User: The target is a BspA family leucine-rich repeat surface protein from a Clostridiales bacterium, possibly a single domain of it.

Target sequence: MTEIPSNLFKYNTEVESFLSIFNSCESLKNIPRNLINNNSKIKDVRSMFYKCKELETIPIEIINKVMNGLIDYECMFYGCTKADNYNNLAEEFKKPY

Starting nanobody, numbered sequentially: QVQLQESGGGLVQPGGSLRLSCAASGFTFPISRMGWFRQAPGKEREFVAASNLRYGSTNYADSVKGRFTISTDNAKNTVYLQMNSLNSGDTAVYYCAAKTARPISGGIYYYYIYWGQGTQVTVSS

The two are predicted to dock like this:
């Protein structure tokens, strides 16, 4: 997968977990800023973009949404080392488990 | 029976401090996160602070960062919110919340968020 459509999850309003769904999507370069805007019931995004090694940036909108609540996000961006803001991520995003 | 019991709310002058407590009981699955939310009259409930009970990491809303401190006593399944330098914008009902994930099979989980009944914090001169 090289791109994610911005409306991919638009109608998944009841989904509670995106656990590991893009794990090792190694060709993925970008994440839409609004990808999870309609997903107000999410409780778990652990490892969602684990080792997406070609990501160029991580949208702050997604970071803020998952941090400002009770969503589990351990390892969400582990190994996304090409991203220009990877070093500034909270450590919980980058823990291996 | 799952219960979250808040305590420590009350009336305080601007610049004052309060310490909220929330004790969790009746949980049969581990609590992964506990936190505090608040709701002022006419506003939507907003995030205040949360703690990851497995790793000890914390996160704060920008409006309280540097003034509020969340802490936990894992032996008692209790979370605290130390609120310092209170101002009128902090007046709200404060809710404790706890999140669990129950594994069922094949990497599938039931997710539950439990809420307390709330405790009133009023900042007035």
């Amino acid at each position: 997968m090289t791109e994610i459509p911005s409306n991919l999850f638009k109608y998944n309003t009841e989904v509670e977990s995106f656990l590991s769904i893009f794990n090792s999507c190694e060709s993925l370069k970008n994440i839409p800023r609004n990808l999870i805007n309609n997903n107000s019931k999410i409780k778990d995004v652990r490892s969602m973009f684990y080792k997406c090694k070609e990501l160029e940036t991580i949208p702050i909108e997604i970071i803020n949404k998952v941090m400002n609540g009770l969503i589990d996000y351990e390892c969400m961006f582990y190994g996304c080392t090409k991203a220009d803001n990877y070093n500034n991520l909270a450590e919980e995003f980058k823990k291996p488990y | 029976q799952v219960q979250l019991q808040e305590s420590g709310g009350g009336l305080v002058q601007p610049g004052g401090s309060l310490r909220l407590s929330c004790a969790a009981s009746g949980f049969t699955f581990p609590i992964s996160r506990m936190g505090w939310f608040r709701q002022a009259p006419g506003k939507e409930r907003e995030f205040v602070a949360a703690s990851n009970l497995r790793y000890g990491s914390t996160n704060y809303a920008d409006s309280v960062k540097g003034r509020f401190t969340i802490s936990t006593d894992n032996a008692k399944n209790t979370v605290y919110l130390q609120m310092n330098s209170l101002n009128s914008g902090d007046t709200a009902v404060y809710y404790c919340a706890a999140k669990t994930a129950r594994p069922i099979s094949g990497g599938i989980y039931y997710y539950y968020i439990y809420w307390g009944q709330g405790t009133q914090v009023t900042v007035s001169s």

Expert: All structures and binding effects here are predictions from computer-modelled interfaces, not measurements.

User: What does R54Q/Y112W do to the nanobody?

Expert: Predicted affinity decreases. In CDR2, Arg54 forms a salt bridge with target Glu74, despite lying near the target's like-charged Arg46. Gln54 holds no lasting contact, nor does either residue at CDR3 position 112. Binder Arg33 and Asn52 also lose target Glu92. The missing charge may matter, but neither substitution is isolated.

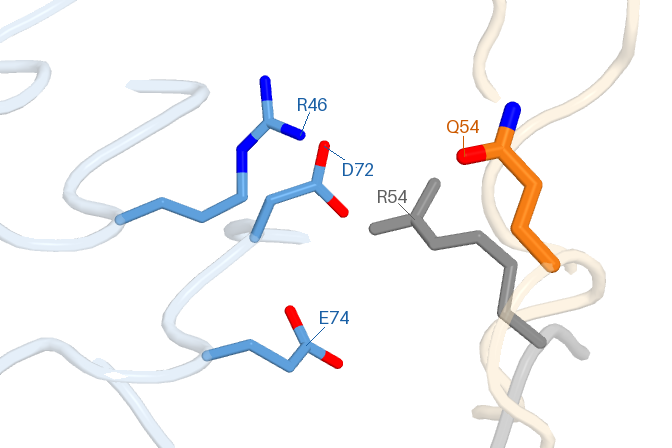
R54Q near target Arg46, Asp72 and Glu74, with the old side chain gray, the new orange and target residues blue. In every panel, a dashed line is a polar contact in that particular model; the text goes by what most predictions agree on, which may be fewer bonds.

User: And R33N?

Expert: It is predicted to impair binding severely, leaving no reliable pose. Arg33 in CDR1 bridges to target Asp72, Glu74 and Glu92, hydrogen-bonds to the Ile71 backbone and rests against Leu70, Ile71 and Tyr73. Short, neutral asparagine probably cannot serve this acidic cluster.

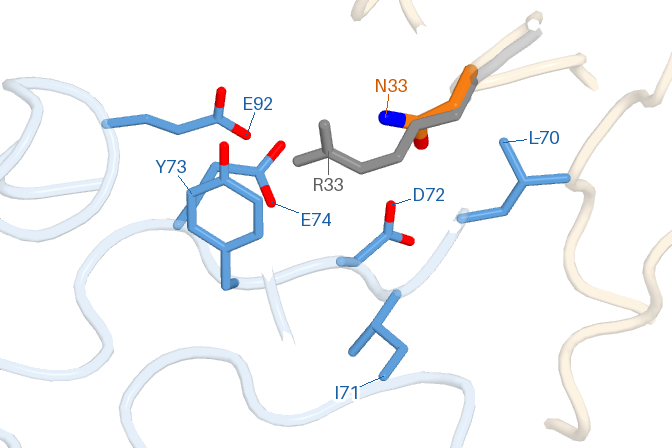
R33N overlaid on the earlier pose, near target Asp72, Glu74 and Glu92.

User: What about K99M/G107F in CDR3?

Expert: Predicted affinity decreases sharply, and the placement becomes uncertain. Lys99 pairs with target Asp72, lies against Lys43 and Leu70, and hydrogen-bonds to the Lys43 backbone, while Gly107 grazes target Leu19. Methionine's lack of a donor or phenylalanine's bulk could be responsible.

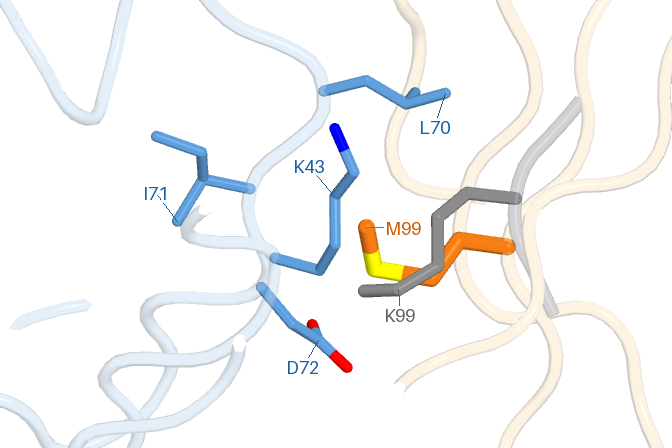
K99M near target Lys43, Leu70 and Asp72.

User: Does Y109F matter?

Expert: It is predicted to be neutral. Tyr109 in CDR3 leans on target Leu19, whereas Phe109 has no persistent partner, so that contact seems dispensable.

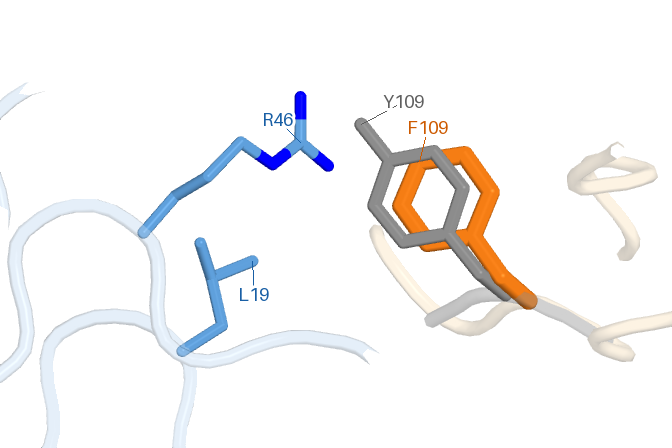
Y109F near target Leu19 and Arg46.

User: How about Y55S?

Expert: Predicted affinity is essentially unchanged. Tyr55 in CDR2 lies against target Glu74 and Lys95; Ser55 meets target Tyr97 instead, and binder Tyr109 leaves Leu19. The ring appears optional.

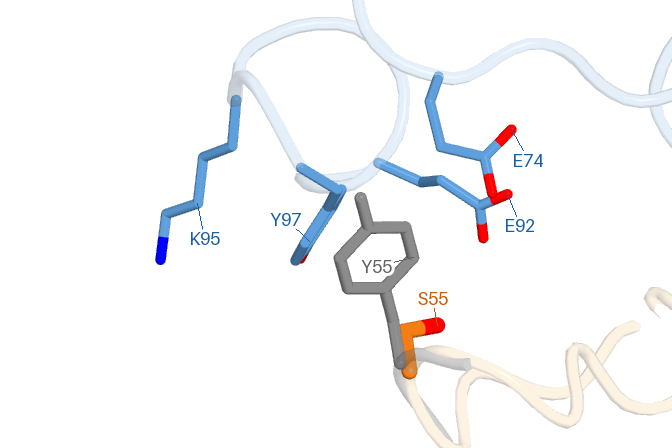
Y55S near target Glu74, Lys95 and Tyr97.

User: What happens with R33S?

Expert: This substitution is predicted to be strongly deleterious, with no dependable pose. Like asparagine, serine lacks the charge and length that arginine apparently needs to engage target Asp72, Glu74 and Glu92.

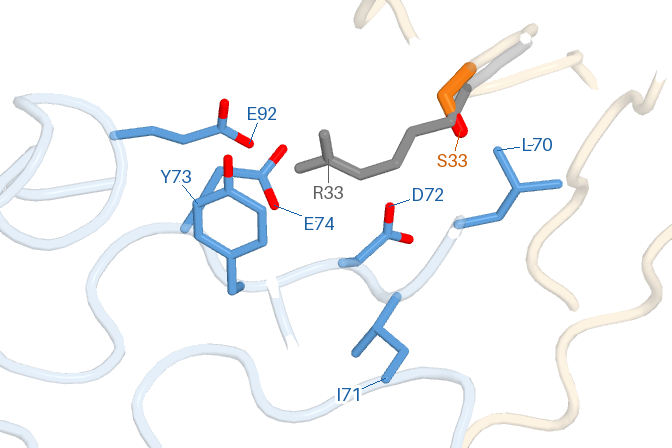
R33S overlaid on the earlier pose, near target Asp72, Glu74 and Glu92.

User: And G107I/Y109F?

Expert: The pair is predicted to be neutral. Ile107 only brushes target Leu19, as glycine does, and Phe109 trades tyrosine's firmer contact there for glancing ones with Leu19 and Arg46. This part of CDR3 seems peripheral.

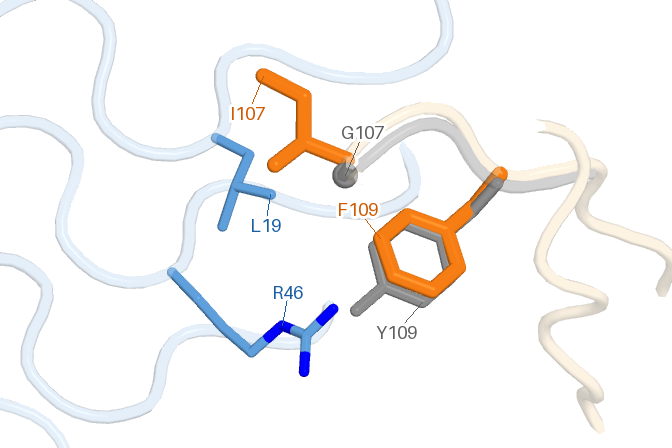
G107I/Y109F near target Leu19 and Arg46.

User: What does S32H/N59F do?

Expert: It is predicted to impair binding greatly, and no trustworthy pose emerges. Ser32 in CDR1 hydrogen-bonds to target Asp72, and Asn59 in CDR2 to the backbone of target Met67. Rings may disrupt these compact polar contacts, though their separate effects are unknown.

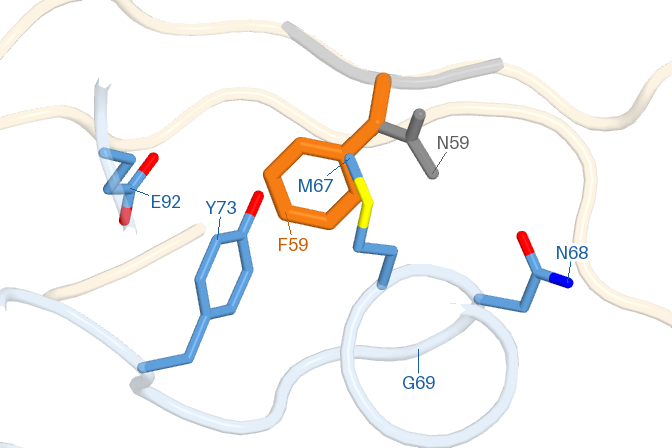
N59F overlaid on the earlier pose, near target Met67, Asn68 and Gly69.

User: What about S57D?

Expert: Predicted affinity decreases steeply, without a convincing pose. Ser57 in CDR2 hydrogen-bonds to target Glu92. Aspartate replaces that donor with a negative charge, which likely repels the glutamate.

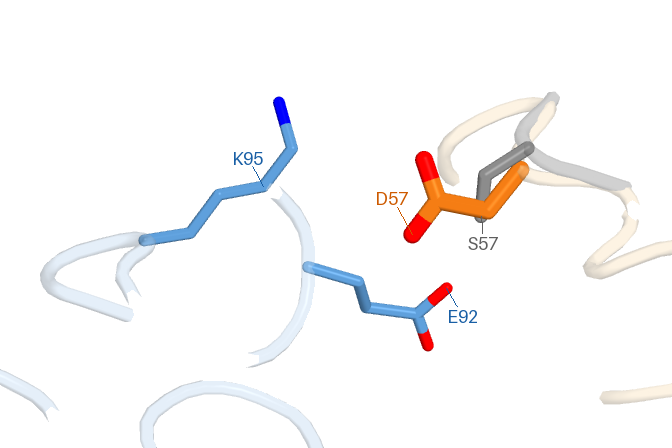
S57D overlaid on the earlier pose, near target Glu92 and Lys95.

User: And S57Y/Y110K?

Expert: Predicted affinity increases, making this the best design so far. Tyr57 exchanges serine's hydrogen bond for packing against target Glu91 and Glu92. In CDR3, where Tyr110 has no stable partner, Lys110 forms a salt bridge with target Glu16, and the backbone of binder Tyr111 bonds to Glu16 too. Binder Tyr55 and Tyr109 lose their contacts with Lys95 and Leu19, respectively. Broader packing and complementary charge could both contribute, and both substitutions carry forward.

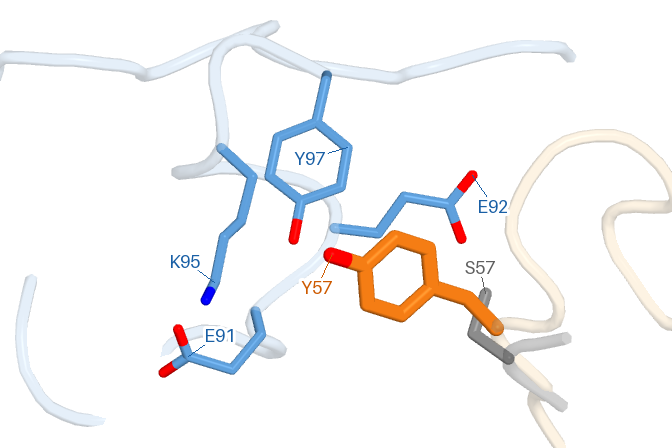
S57Y near target Glu91, Glu92 and Lys95.

User: From there, what does Y57E do?

Expert: It is predicted to be highly deleterious. Glu57 still touches target Glu92 and hydrogen-bonds to its backbone, but puts like charges together and gives up Glu91. Binder Ser32 also loses its bond to Asp72. As with aspartate, repulsion is the likely cause.

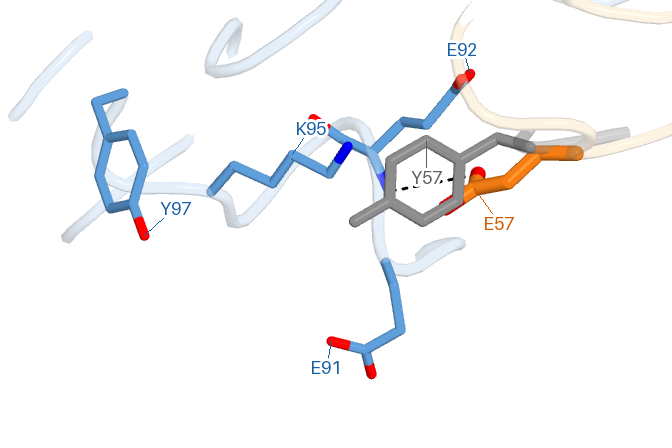
Y57E near target Glu91, Glu92 and Lys95.

User: How does Y111R fare?

Expert: Predicted affinity decreases drastically, with no credible pose. Tyr111 in CDR3 nestles among target Glu16, Ser17, Lys43 and Asp44, hydrogen-bonding to Asp44. Arginine might seem suited to the acids, but it probably fits less well than the ring and may be repelled by Lys43.

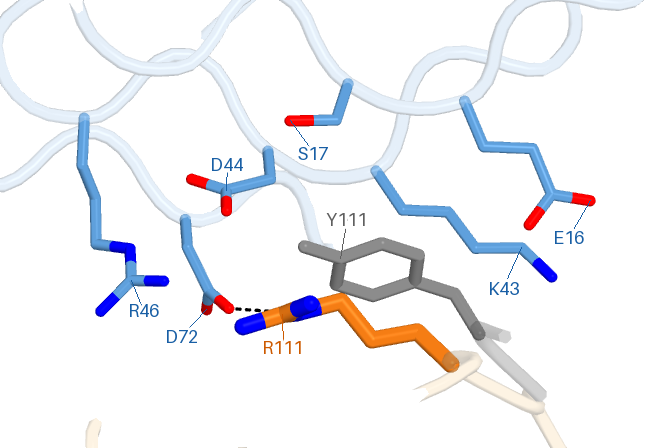
Y111R near target Glu16, Ser17, Lys43 and Asp44.

User: What about Y57S/I113D?

Expert: Together they are predicted to impair binding heavily, leaving the pose unresolved. Tyr57's ring is removed from target Glu91 and Glu92, and a charge replaces CDR3's Ile113 against target Leu70 and Lys43. Since the starting design accommodates Ser57, Asp113 beside hydrophobic Leu70 is the stronger suspect, though it is not tested alone.

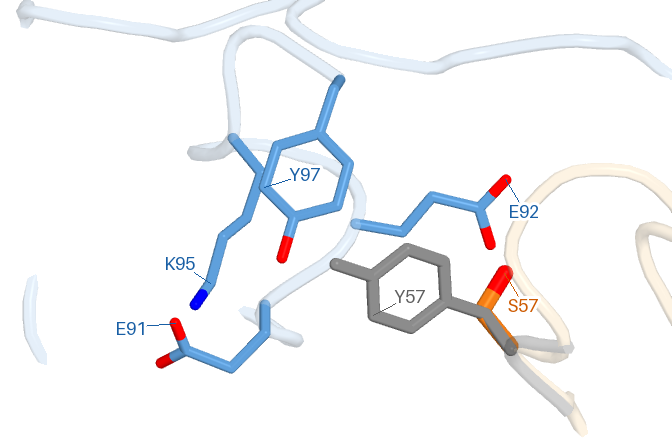
Y57S overlaid on the earlier pose, near target Glu91 and Glu92.

User: And K99H?

Expert: It is predicted to be beneficial and becomes the best design so far, retaining Tyr57 and Lys110. His99 keeps lysine's hydrogen bond to the target Lys43 backbone and its packing with Lys43 and Leu70, but drops the Asp72 salt bridge and a bond to the Leu70 backbone. Binder Ala97 now meets Leu70 and Tyr55 regains Lys95, while Tyr111 loses its backbone bond to Glu16. Perhaps a compact ring that still donates a hydrogen bond fits better here; a salt bridge appears unnecessary.

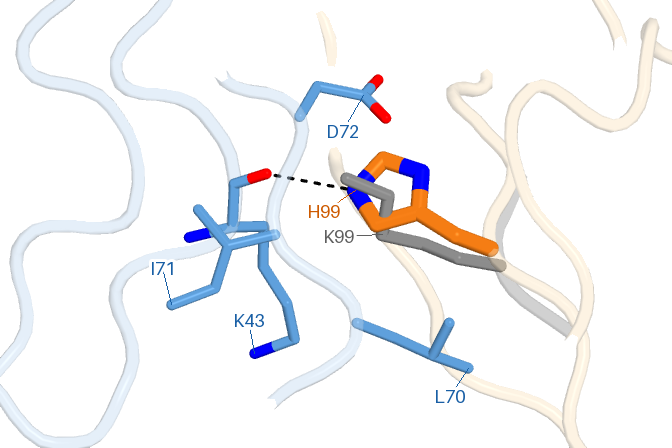
K99H near target Lys43, Leu70 and Asp72.

User: What does I108Y do to that design?

Expert: Predicted affinity decreases greatly. Neither residue at this CDR3 position stays in touch with the target, yet the pose shifts, parting binder Asn52 from its packing with Glu92 and Arg54 from Asp72. Direct contacts do not explain this; the loop's shape may change.

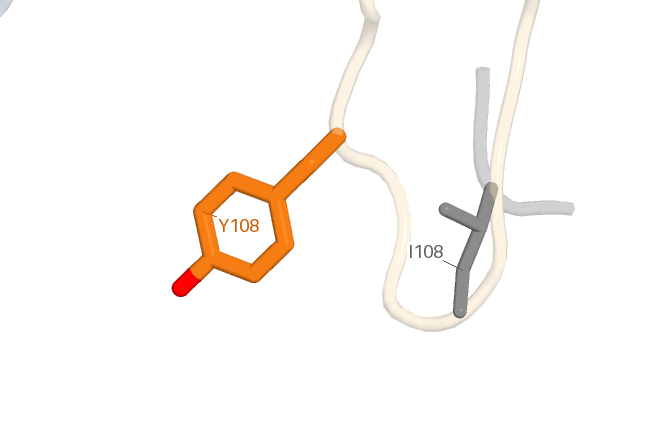
I108Y with the old binder overlaid on the new pose and no target residue near enough to draw.

User: How about M34V?

Expert: This substitution is predicted to be strongly deleterious. Methionine and valine at this CDR1 position both merely skim target Leu70. Binder Arg33 gains packing with Ile71, but Phe37 loses Gly69, Asn52 its packing with Glu92, and Arg54 its bridge to Asp72. Position 34 usually faces a nanobody's core, so the smaller, branched valine may alter how the loops are supported.

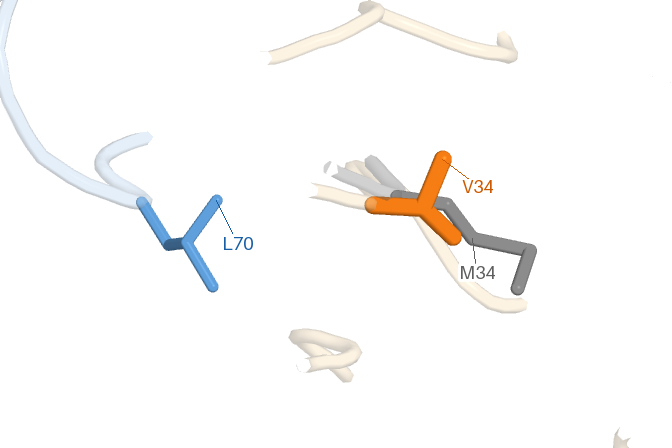
M34V near target Leu70.

User: And N59L?

Expert: It is predicted to impair binding markedly, with no reliable placement. Asn59 touches target Met67 and hydrogen-bonds to its backbone. Leucine is similar in size but cannot make that bond, suggesting that polarity matters here. Phenylalanine in the earlier paired step lacks the same ability.

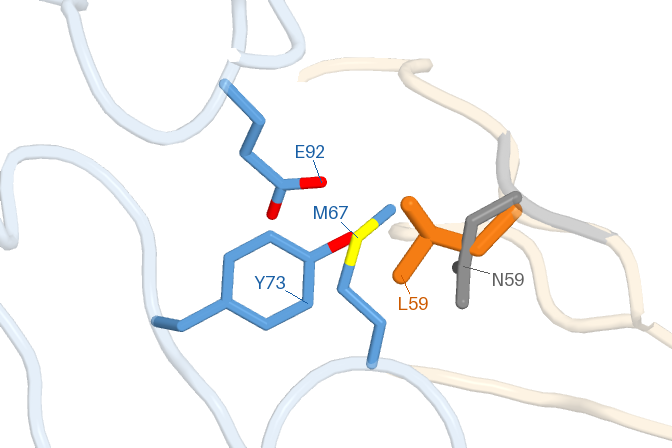
N59L overlaid on the earlier pose, near target Met67, Tyr73 and Glu92.

User: Which design is best overall?

Expert: The one carrying S57Y/K99H/Y110K, whose predicted affinity increases greatly over the start and whose interface is modelled with confidence.

Its sequence: QVQLQESGGGLVQPGGSLRLSCAASGFTFPISRMGWFRQAPGKEREFVAASNLRYGYTNYADSVKGRFTISTDNAKNTVYLQMNSLNSGDTAVYYCAAHTARPISGGIYKYYIYWGQGTQVTVSS

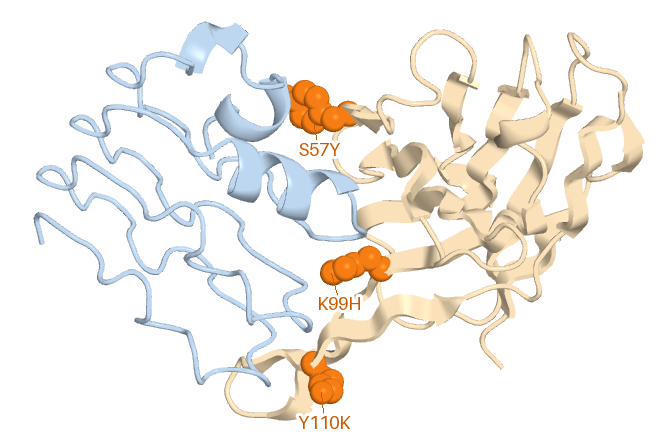
The final complex, with the target pale blue, the binder pale orange and the substituted side chains as orange spheres.

User: What does this target want from a binder?

Expert: The predictions favor a long, positive side chain at binder position 33, where arginine reaches target Asp72, Glu74 and Glu92, with Ser32, Asn52 and Arg54 adding polar contacts to the same cluster. They favor asparagine at 59 for the target's Met67 backbone, histidine at 99 for its Lys43 backbone, and tyrosine at 111 beside its Asp44. Target Leu70 is surrounded by nonpolar binder residues, including framework Phe37, Ala97 and Ile113. Tyr57 against target Glu91 and Glu92 and Lys110 opposite target Glu16 are favored as a pair.

Binder positions 55, 107 and 109 tolerate some change. The predictions argue against acids at 57 and probably 113, short neutral residues at 33, leucine at 59 and arginine at 111. They also favor keeping Met34 and Ile108, which seem to matter despite little or no contact with the target.